The target was elongation factor 1-beta from Archaea.

Target sequence: MATAGIQFKIMPEGIDTDLETLKSEIKTKIESFESGVFNEAKEEPIAFGLKALIVTIALSEDEESDAVEKALSEIEGVSSVELIDYRRVVG

Starting antibody Fv, numbered sequentially along each chain: VH: QVQLVQSGAEVKKPGASVKVSCKASGYTFINYYMHWVRQAPGQGLEWMGRIDTEDGETKYAPRLQDRVTMTRDTSTSTVYMELSSLRSEDTAVYYCARSENRYSIDYWGQGTTVTVSS VL: DVVMTQSPLSLPVTLGQPASISCKSSQSLLDDKGRLVLHWFQQRPGQSPRRLIYKVQYQTFGVPDRFSGSGSGTDFTLKISRVEAEDVGVYYCMQSSPDSSTFGQGTRLEIK

Predicted starting complex, target first:
């Protein structure tokens, strides 16, 4: 079964959003998918104290990245979710 | 943002060939399949085939496999569909469409009108 | 070849009323892992198609909640709980297999 590596750029609602709580909720959400594997979440400074989260996951090619994107967008504290990289890997 | 921009309208005579291009941007080209789907005037959608942009492997609809060729150029992120021995019933709008896998299409190009008339 | 048969082919609906579109396949759409490979697309007048529902029941991100899909085996249904003016267009089901895909004939939804 082939696996995809996926990166999402997640914008928090504001500079006061608790990023450590958000990372934990993201991890839990990713792991709720049957094939979801959370690899990491890194902070990326944007401007004036605002930081994005760059989240890297693995997902079976049989699950759609759209479903994960939708689920992440529903997390409290998330302003937007953007898929920035999708890589097929031989499994 | 994902974009699929197709080449312009074509007018052809019966017996000729047409080659339609589809340029992708906003994502990593070789990580997605590309499909071609056509729609004759007033008619429904007909799947023509797909290409794996990474290695160029194709699957074609059986009705068209003798006349259709799909290729890609990874250096320009472009897929091509060529249909030969054109007939009047090949008059249609031709769409390219992307998928993460062979199961579902998630983005469509704007369509290219090909008119075959004598 | 898998044949996809839609009904009705023409569907006039009063604004605010529900709509239901049937899609039947000539053979079971289960893959080797028991997953159903049936998708729904909408084509508004003058536009390219867009995906509404994938794998029978999963709503594409950004698609209104009033669209839902159901079904199993060979019988599948797209429902619109309350039809709005923007829903005018043609709706297609599509099956996917490793070797090929096929669309139903389409159902034209119109406001009467």
């Amino acid at each position: 079964m082939a696996t995809a590596g996926i990166q999402f750029k997640i914008m928090p609602e504001g500079i006061d959003t608790d990023l450590e709580t958000l990372k934990s909720e993201i991890k839990t959400k990713i792991e709720s998918f049957e094939s979801g594997v959370f690899n990491e979440a890194k902070e990326e400074p944007i401007a004036f104290g605002l930081k994005a989260l760059i989240v890297t996951i693995a997902l079976s090619e049989d699950e759609e990245s759209d479903a994960v994107e939708k689920a992440l967008s529903e997390i409290e504290g998330v302003s937007s979710v953007e898929l920035i990289d999708y890589r097929r890997v031989v499994g | 943002q994902v974009q699929l921009v197709q080449s312009g309208a074509e007018v052809k005579k019966p017996g000729a060939s047409v080659k339609v291009s589809c340029k992708a941007s906003g994502y990593t080209f070789i990580n997605y399949y590309m499909h071609w789907v056509r729609q004759a005037p007033g008619q429904g959608l007909e799947w023509m085939g797909r290409i794996d942009t990474e290695d160029g492997e194709t699957k074609y609809a059986p009705r068209l496999q003798d006349r259709v060729t799909m290729t890609r150029d990874t250096s320009t992120s472009t897929v091509y569909m060529e249909l030969s021995s054109l007939r009047s019933e090949d008059t249609a709008v031709y769409y390219c469409a992307r998928s993460e896998n062979r199961y579902s299409i998630d983005y469509w190009g704007q369509g290219t009108t090909v008119t075959v008339s004598s | 070849d898998v044949v996809m048969t839609q009904s009705p082919l023409s569907l006039p609906v009063t604004l605010g009323q529900p709509a239901s579109i049937s899609c039947k396949s000539s053979q079971s759409l289960l893959d080797d892992k028991g997953r159903l490979v049936l998708h729904w697309f909408q084509q508004r007048p003058g536009q390219s198609p867009r995906r509404l529902i994938y794998k029978v029941q999963y709503q594409t991100f950004g698609v209104p909640d009033r669209f839902s899909g159901s079904g199993s085996g060979t019988d599948f249904t797209l429902k619109i709980s309350r039809v709005e003016a923007e829903d005018v267009g043609v709706y297609y089901c599509m099956q996917s297999s490793p070797d090929s895909s096929t669309f139903g004939q389409g159902t034209r939804l119109e406001i009467k």

All structures and effects on binding here were computed, not measured, and reflect how a structure prediction model judged each interface.

The first mutant combined light K33R and light F61E, with the starting design as the template. Light K33 had formed a salt bridge with target D62, while light F61 lay against E69, K70 and S73 on a target helix and hydrogen-bonded through its backbone to target D66. Predicted affinity was much lower. The model could not place the antibody reliably. Since arginine kept the positive charge, the likelier culprit was the glutamate introduced near target E69, though the pair left this open.

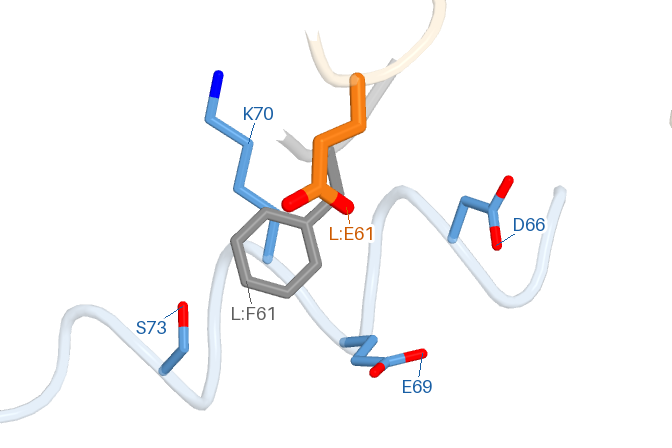
Light F61E beside target D66, E69, K70 and S73, with the old side chain in gray, the new one in orange and target residues in blue. Here and below, any dashes link polar atoms that lie close in one sampled model; the discussion ignores those that don't recur across predictions.

Light F61S changed only the ring that rested on that helix. By the model, this mutant was far less likely to bind, and no dependable pose emerged. Serine is uncharged and retains the same backbone, so the loss of the broad aromatic surface was probably enough to do the damage.

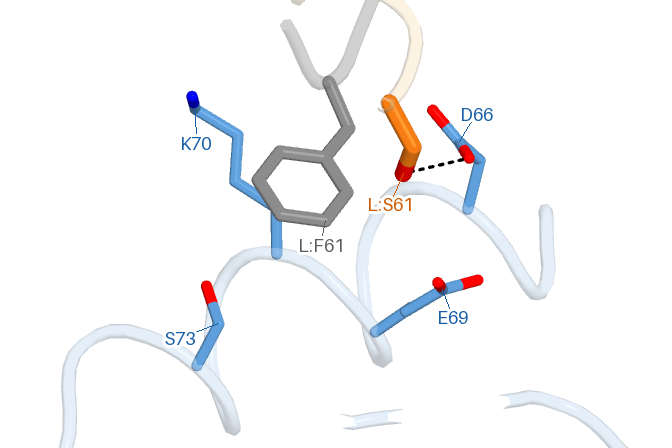
Light F61S with target D66, E69, K70 and S73.

Heavy Y33I and light T60V altered residues that only grazed target R88 and D66, respectively. Predicted affinity was lower. The placement was too uncertain to read contacts from. Both mutations removed a hydroxyl near a charged target residue, which may have mattered, but their effects could not be separated.

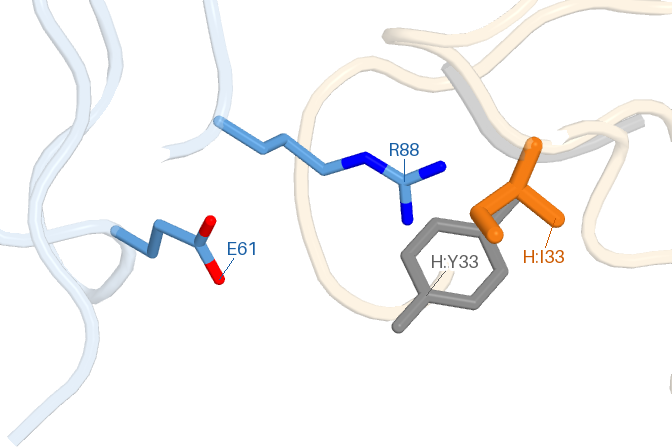
Heavy Y33I with target E61 and R88.

Heavy N31S shortened a CDR-H1 residue that sat against Y86 and R87 on a target strand and hydrogen-bonded to the backbone of target Y86 and R88. The model rated this mutant much more likely to bind, and it became the template. Serine kept those contacts, and heavy T28 gained a hydrogen bond to target D85. A smaller side chain plausibly let the loop settle more comfortably along the strand.

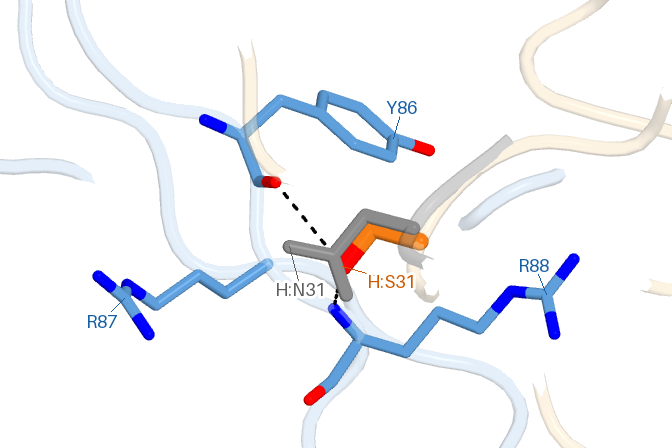
Heavy N31S with target Y86, R87 and R88.

Next, heavy S31D replaced that serine on the target strand, while light F61S removed the ring from the target helix. Predicted affinity fell far below the template's, and the model found no convincing arrangement. Light F61S had already been very costly alone, so the result said little about aspartate at heavy 31.

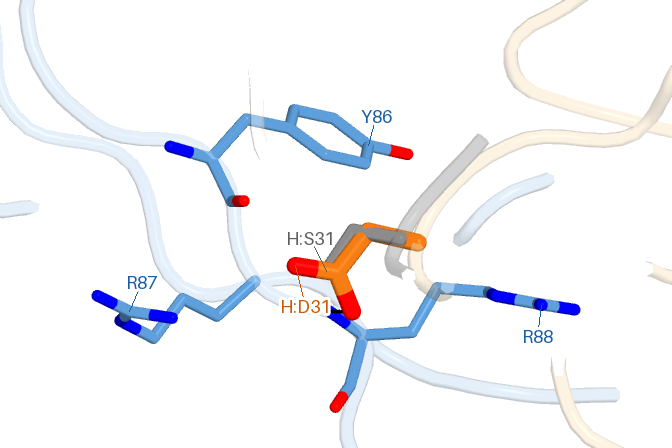
Heavy S31D beside target Y86, R87 and R88.

Heavy E100V was paired with light R35Y. In CDR-H3, heavy E100 had hydrogen-bonded to target S65 and touched target Y86, although it lay near the like charge of target E64. In CDR-L1, light R35 had held target D62 by a salt bridge and a hydrogen bond to its backbone. The mutant was much less likely to bind, by the model. No reliable contacts could be assigned, but the loss of polar partners presumably outweighed any relief of charge repulsion.

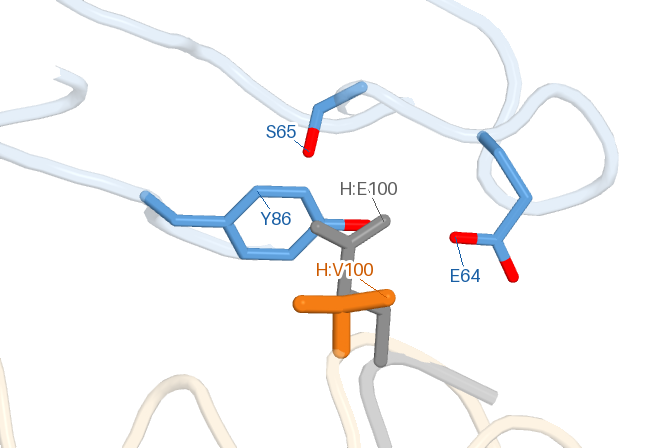
Heavy E100V with target E64, S65 and Y86.

Heavy Y32I and light F61D replaced two aromatic residues, the first resting on target Y86 and the second on target E69, K70 and S73. Predicted affinity was far lower, with no trustworthy pose. This fitted the idea that the helix favored a ring at light 61, while leaving the contribution of heavy Y32I unknown.

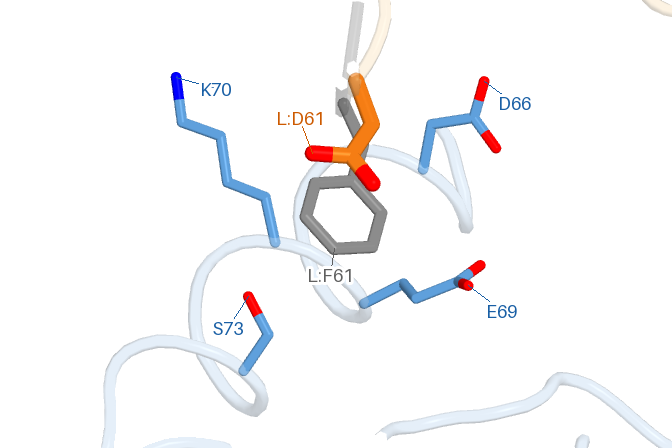
Light F61D with target D66, E69, K70 and S73.

Heavy S104T added a methyl group to a CDR-H3 residue that, in the template, only brushed target E64. Predicted affinity was higher, and the mutation was carried forward. Threonine both hydrogen-bonded to target E64 and packed against it, although heavy S31 lost its bond to the backbone of target Y86. The branched side chain may have oriented the hydroxyl while adding a little contact surface.

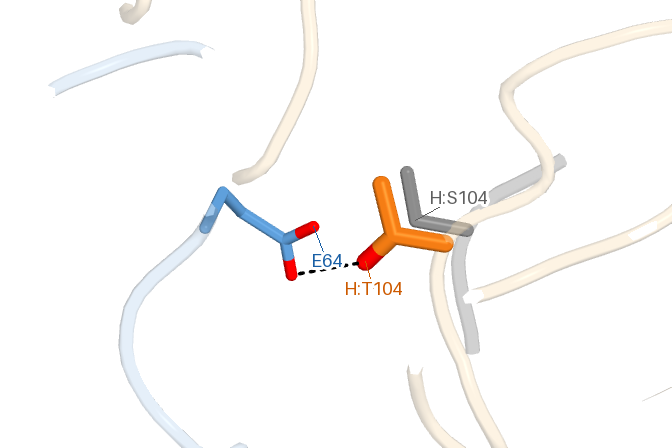
Heavy S104T beside target E64.

The next mutant carried heavy D52Q and light Y54H. Heavy D52, in CDR-H2, had formed a salt bridge with target R88. The framework residue light Y54 had lain against target E64 and D66, hydrogen-bonding to D66 and the backbone of target A67. The model made binding much less likely. Glutamine had no lasting contact, histidine kept the packing without the hydrogen bonds, and heavy E54 also lost its salt bridge to target R88. Polar contacts thus disappeared at two sites, and either loss could have been responsible.

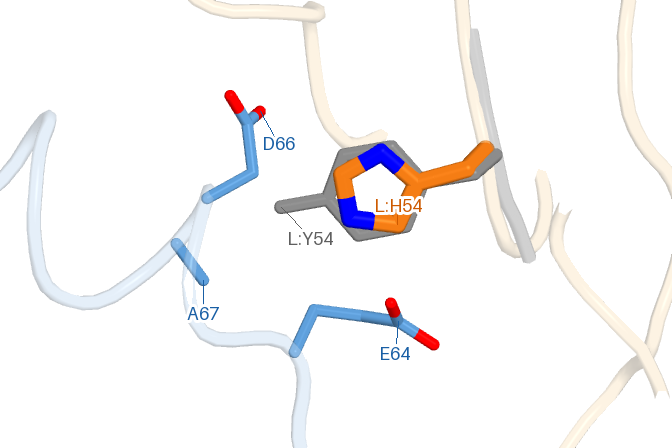
Light Y54H with target E64, D66 and A67.

Heavy N101L changed a CDR-H3 asparagine that touched target E61 and hydrogen-bonded to its backbone and to target E64. The result was a much lower predicted affinity. Leucine packed against target E61, Y86 and R88 but made neither hydrogen bond, and CDR-H1 contacts shifted along the strand. Although similar in size, a nonpolar side chain apparently could not stand in for the amide beside this acidic loop.

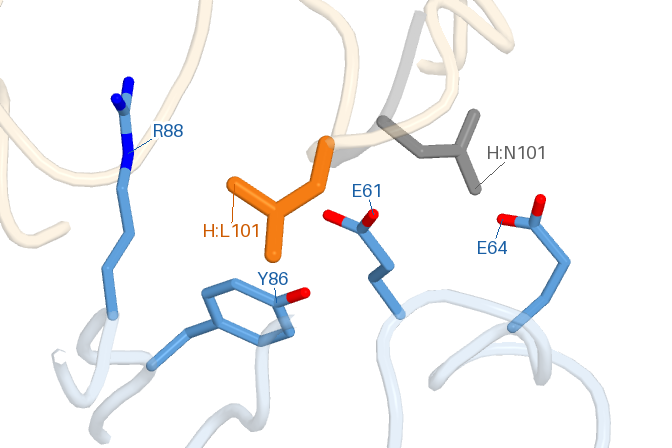
Heavy N101L with target E61, E64, Y86 and R88.

Heavy S31Q lengthened the residue lying along target Y86 to R88, while heavy E54D shortened a salt-bridge partner of target R88. This mutant was less likely to bind, according to the model. Glutamine preserved the serine's contacts, but aspartate scarcely reached target R88. Heavy I30 and Y33 gained hydrogen bonds to that arginine, whereas heavy T28 let go of target D85 and R87, and light K55 lost its salt bridge to target E64. Either added bulk or shortened reach could have explained the decline.

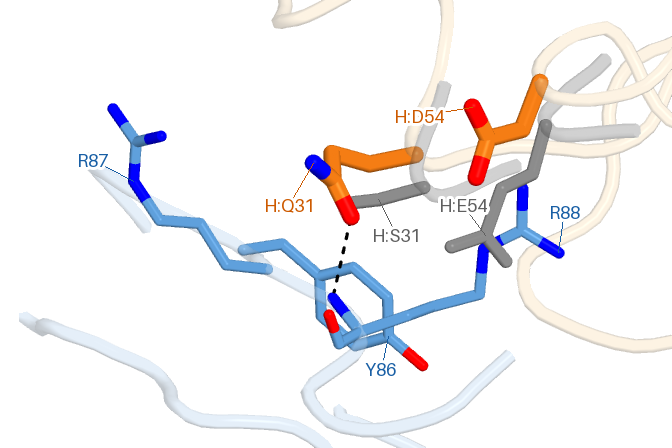
Heavy S31Q and heavy E54D with target Y86, R87 and R88.

Heavy S31Y, made alone, put a ring where serine had touched target Y86 and R87 and hydrogen-bonded with target R88. Predicted affinity came out lower. Tyrosine packed against all three but no longer bonded to the backbone of target R88. Heavy E54 lost its salt bridge to that arginine, and heavy T28 its contact with target R87, suggesting that the large side chain gained surface at its neighbors' expense.

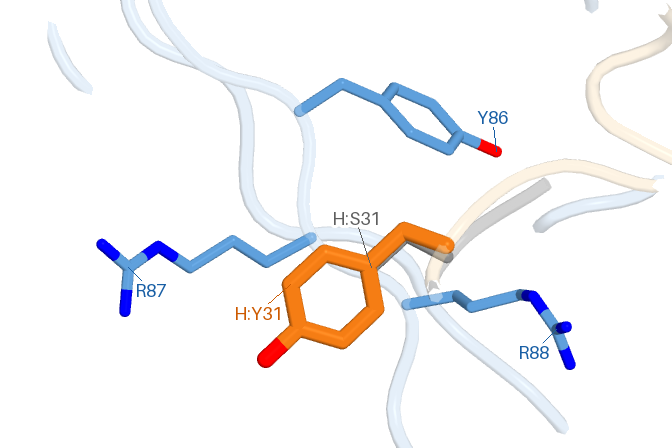
Heavy S31Y with target Y86, R87 and R88.

Light T60N altered a CDR-L2 residue with only a glancing contact to target D66. By the model, binding became far less likely. Asparagine was just as marginal a contact, but light R51 lost its salt bridge to target D66 and heavy E54 its packing on target R88, while CDR-H1 gained hydrogen bonds to the strand. An indirect disturbance around target D66 was possible, though the contacts did not clearly explain so large an effect.

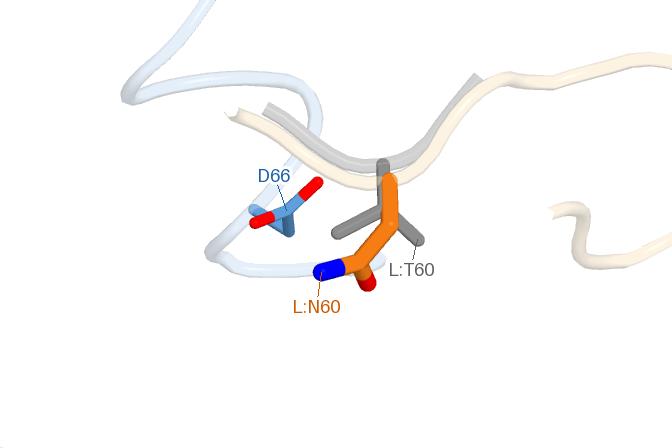
Light T60N beside target D66.

Light L36T and light V37Y changed adjacent CDR-L1 residues, neither in sustained contact with the target. Predicted affinity was higher, and both entered the template. Threonine still made no steady contact, and tyrosine only skimmed target D62. Elsewhere, heavy R102 gained a salt bridge to target E61, light K55 packed against target E64, and heavy E100 no longer sat close to that like charge. Light K33 lost its salt bridge to target D62, and heavy E54 its packing on target R88. The pair may have adjusted how the antibody met the acidic loop, but neither mutation could be credited alone.

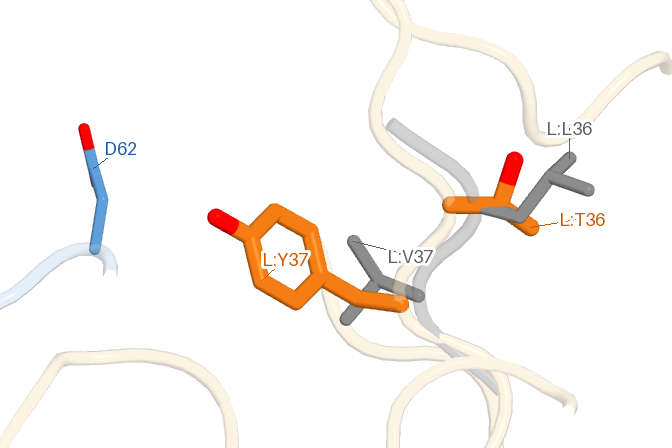
Light V37Y and light L36T with target D62.

Heavy T53P placed proline at a CDR-H2 position with no persistent target contact. Predicted affinity was essentially unchanged, and the template kept its threonine. Proline did not engage the target either, so the loop seemed to tolerate it between the two acidic partners of target R88.

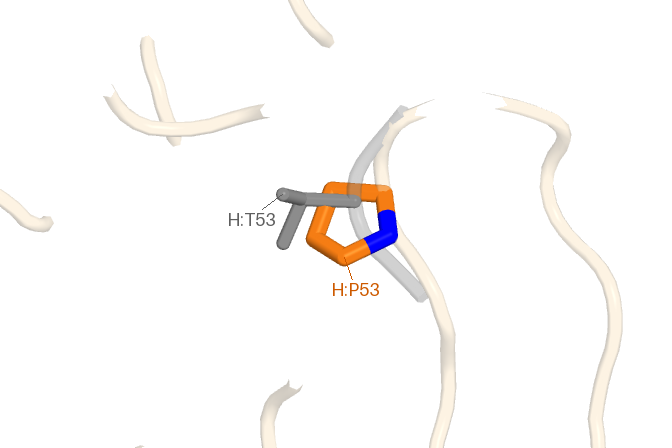
Heavy T53P, with no target residue near enough to be drawn.

Heavy S31I and heavy E54Q replaced the serine along target Y86 to R88 and the glutamate paired with target R88. The model judged this mutant far less likely to bind and gave it no secure pose. Crowding at the strand and loss of a negative charge beside the arginine were both plausible causes.

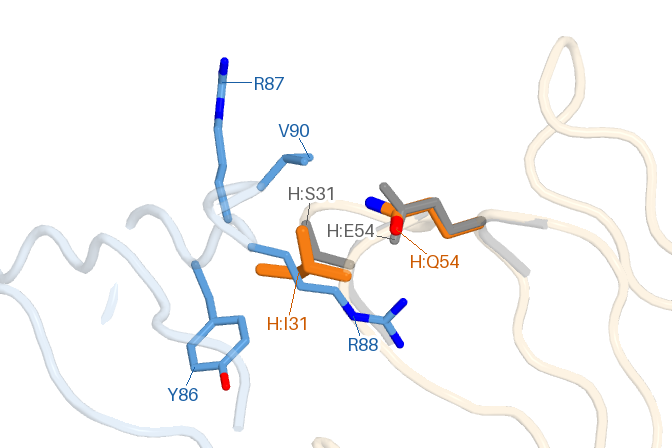
Heavy S31I and heavy E54Q, laid onto the template's pose, with target Y86, R87, R88 and V90.

Heavy Y32L exchanged the ring resting on target Y86 for an aliphatic side chain. Predicted affinity was lower. Leucine still touched target Y86, but heavy R102 and light K55 lost their salt bridges to target E61 and E64, respectively, and heavy E100 again lay near target E64. The tyrosine may therefore have helped position the neighboring loops as well as contacting the target.

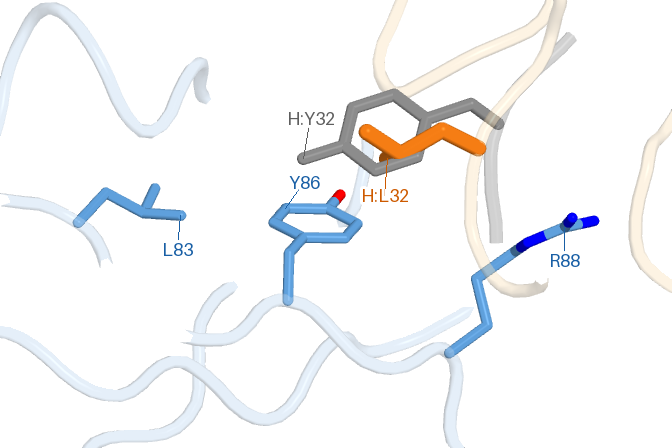
Heavy Y32L with target L83, Y86 and R88.

The best design overall carried heavy N31S, heavy S104T, light L36T and light V37Y. Its predicted affinity was much higher than the starting design's, and its interface was modelled with confidence.

Final sequence: VH: QVQLVQSGAEVKKPGASVKVSCKASGYTFISYYMHWVRQAPGQGLEWMGRIDTEDGETKYAPRLQDRVTMTRDTSTSTVYMELSSLRSEDTAVYYCARSENRYTIDYWGQGTTVTVSS VL: DVVMTQSPLSLPVTLGQPASISCKSSQSLLDDKGRTYLHWFQQRPGQSPRRLIYKVQYQTFGVPDRFSGSGSGTDFTLKISRVEAEDVGVYYCMQSSPDSSTFGQGTRLEIK

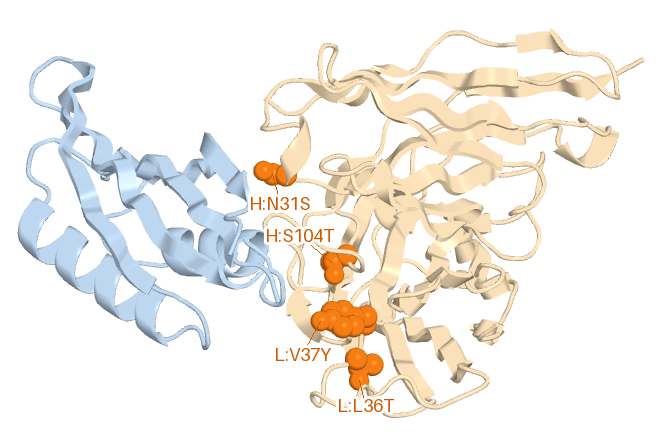
The whole final complex, with the target in pale blue, the antibody in pale orange and side chains that differ from the start as orange spheres.

Along the target strand from D85 to R88, the predictions favored a small serine at heavy 31, with heavy T28 bonding to target D85, and an aromatic ring at heavy 32 against target Y86. Acidic heavy D52 and E54 paired with target R88, though each was changed only alongside another mutation.

At the acidic target loop from E61 to E64 and the adjoining S65, the favored design offered hydrogen bonds from heavy E100, N101 and T104, and positive charges from heavy R102, light R35 and light K55. Light T36 and Y37 together appeared to help indirectly. On the target helix, it used light R51 and Y54 as polar partners for target D66, kept threonine at light 60, and laid the ring of light F61 across target E69, K70 and S73.

The predictions argued against bulk at heavy 31, leucine at heavy 32 or 101, asparagine at light 60, and small or acidic residues at light 61. Extra packing was generally a poor trade when it cost hydrogen bonds or salt bridges to this highly charged surface.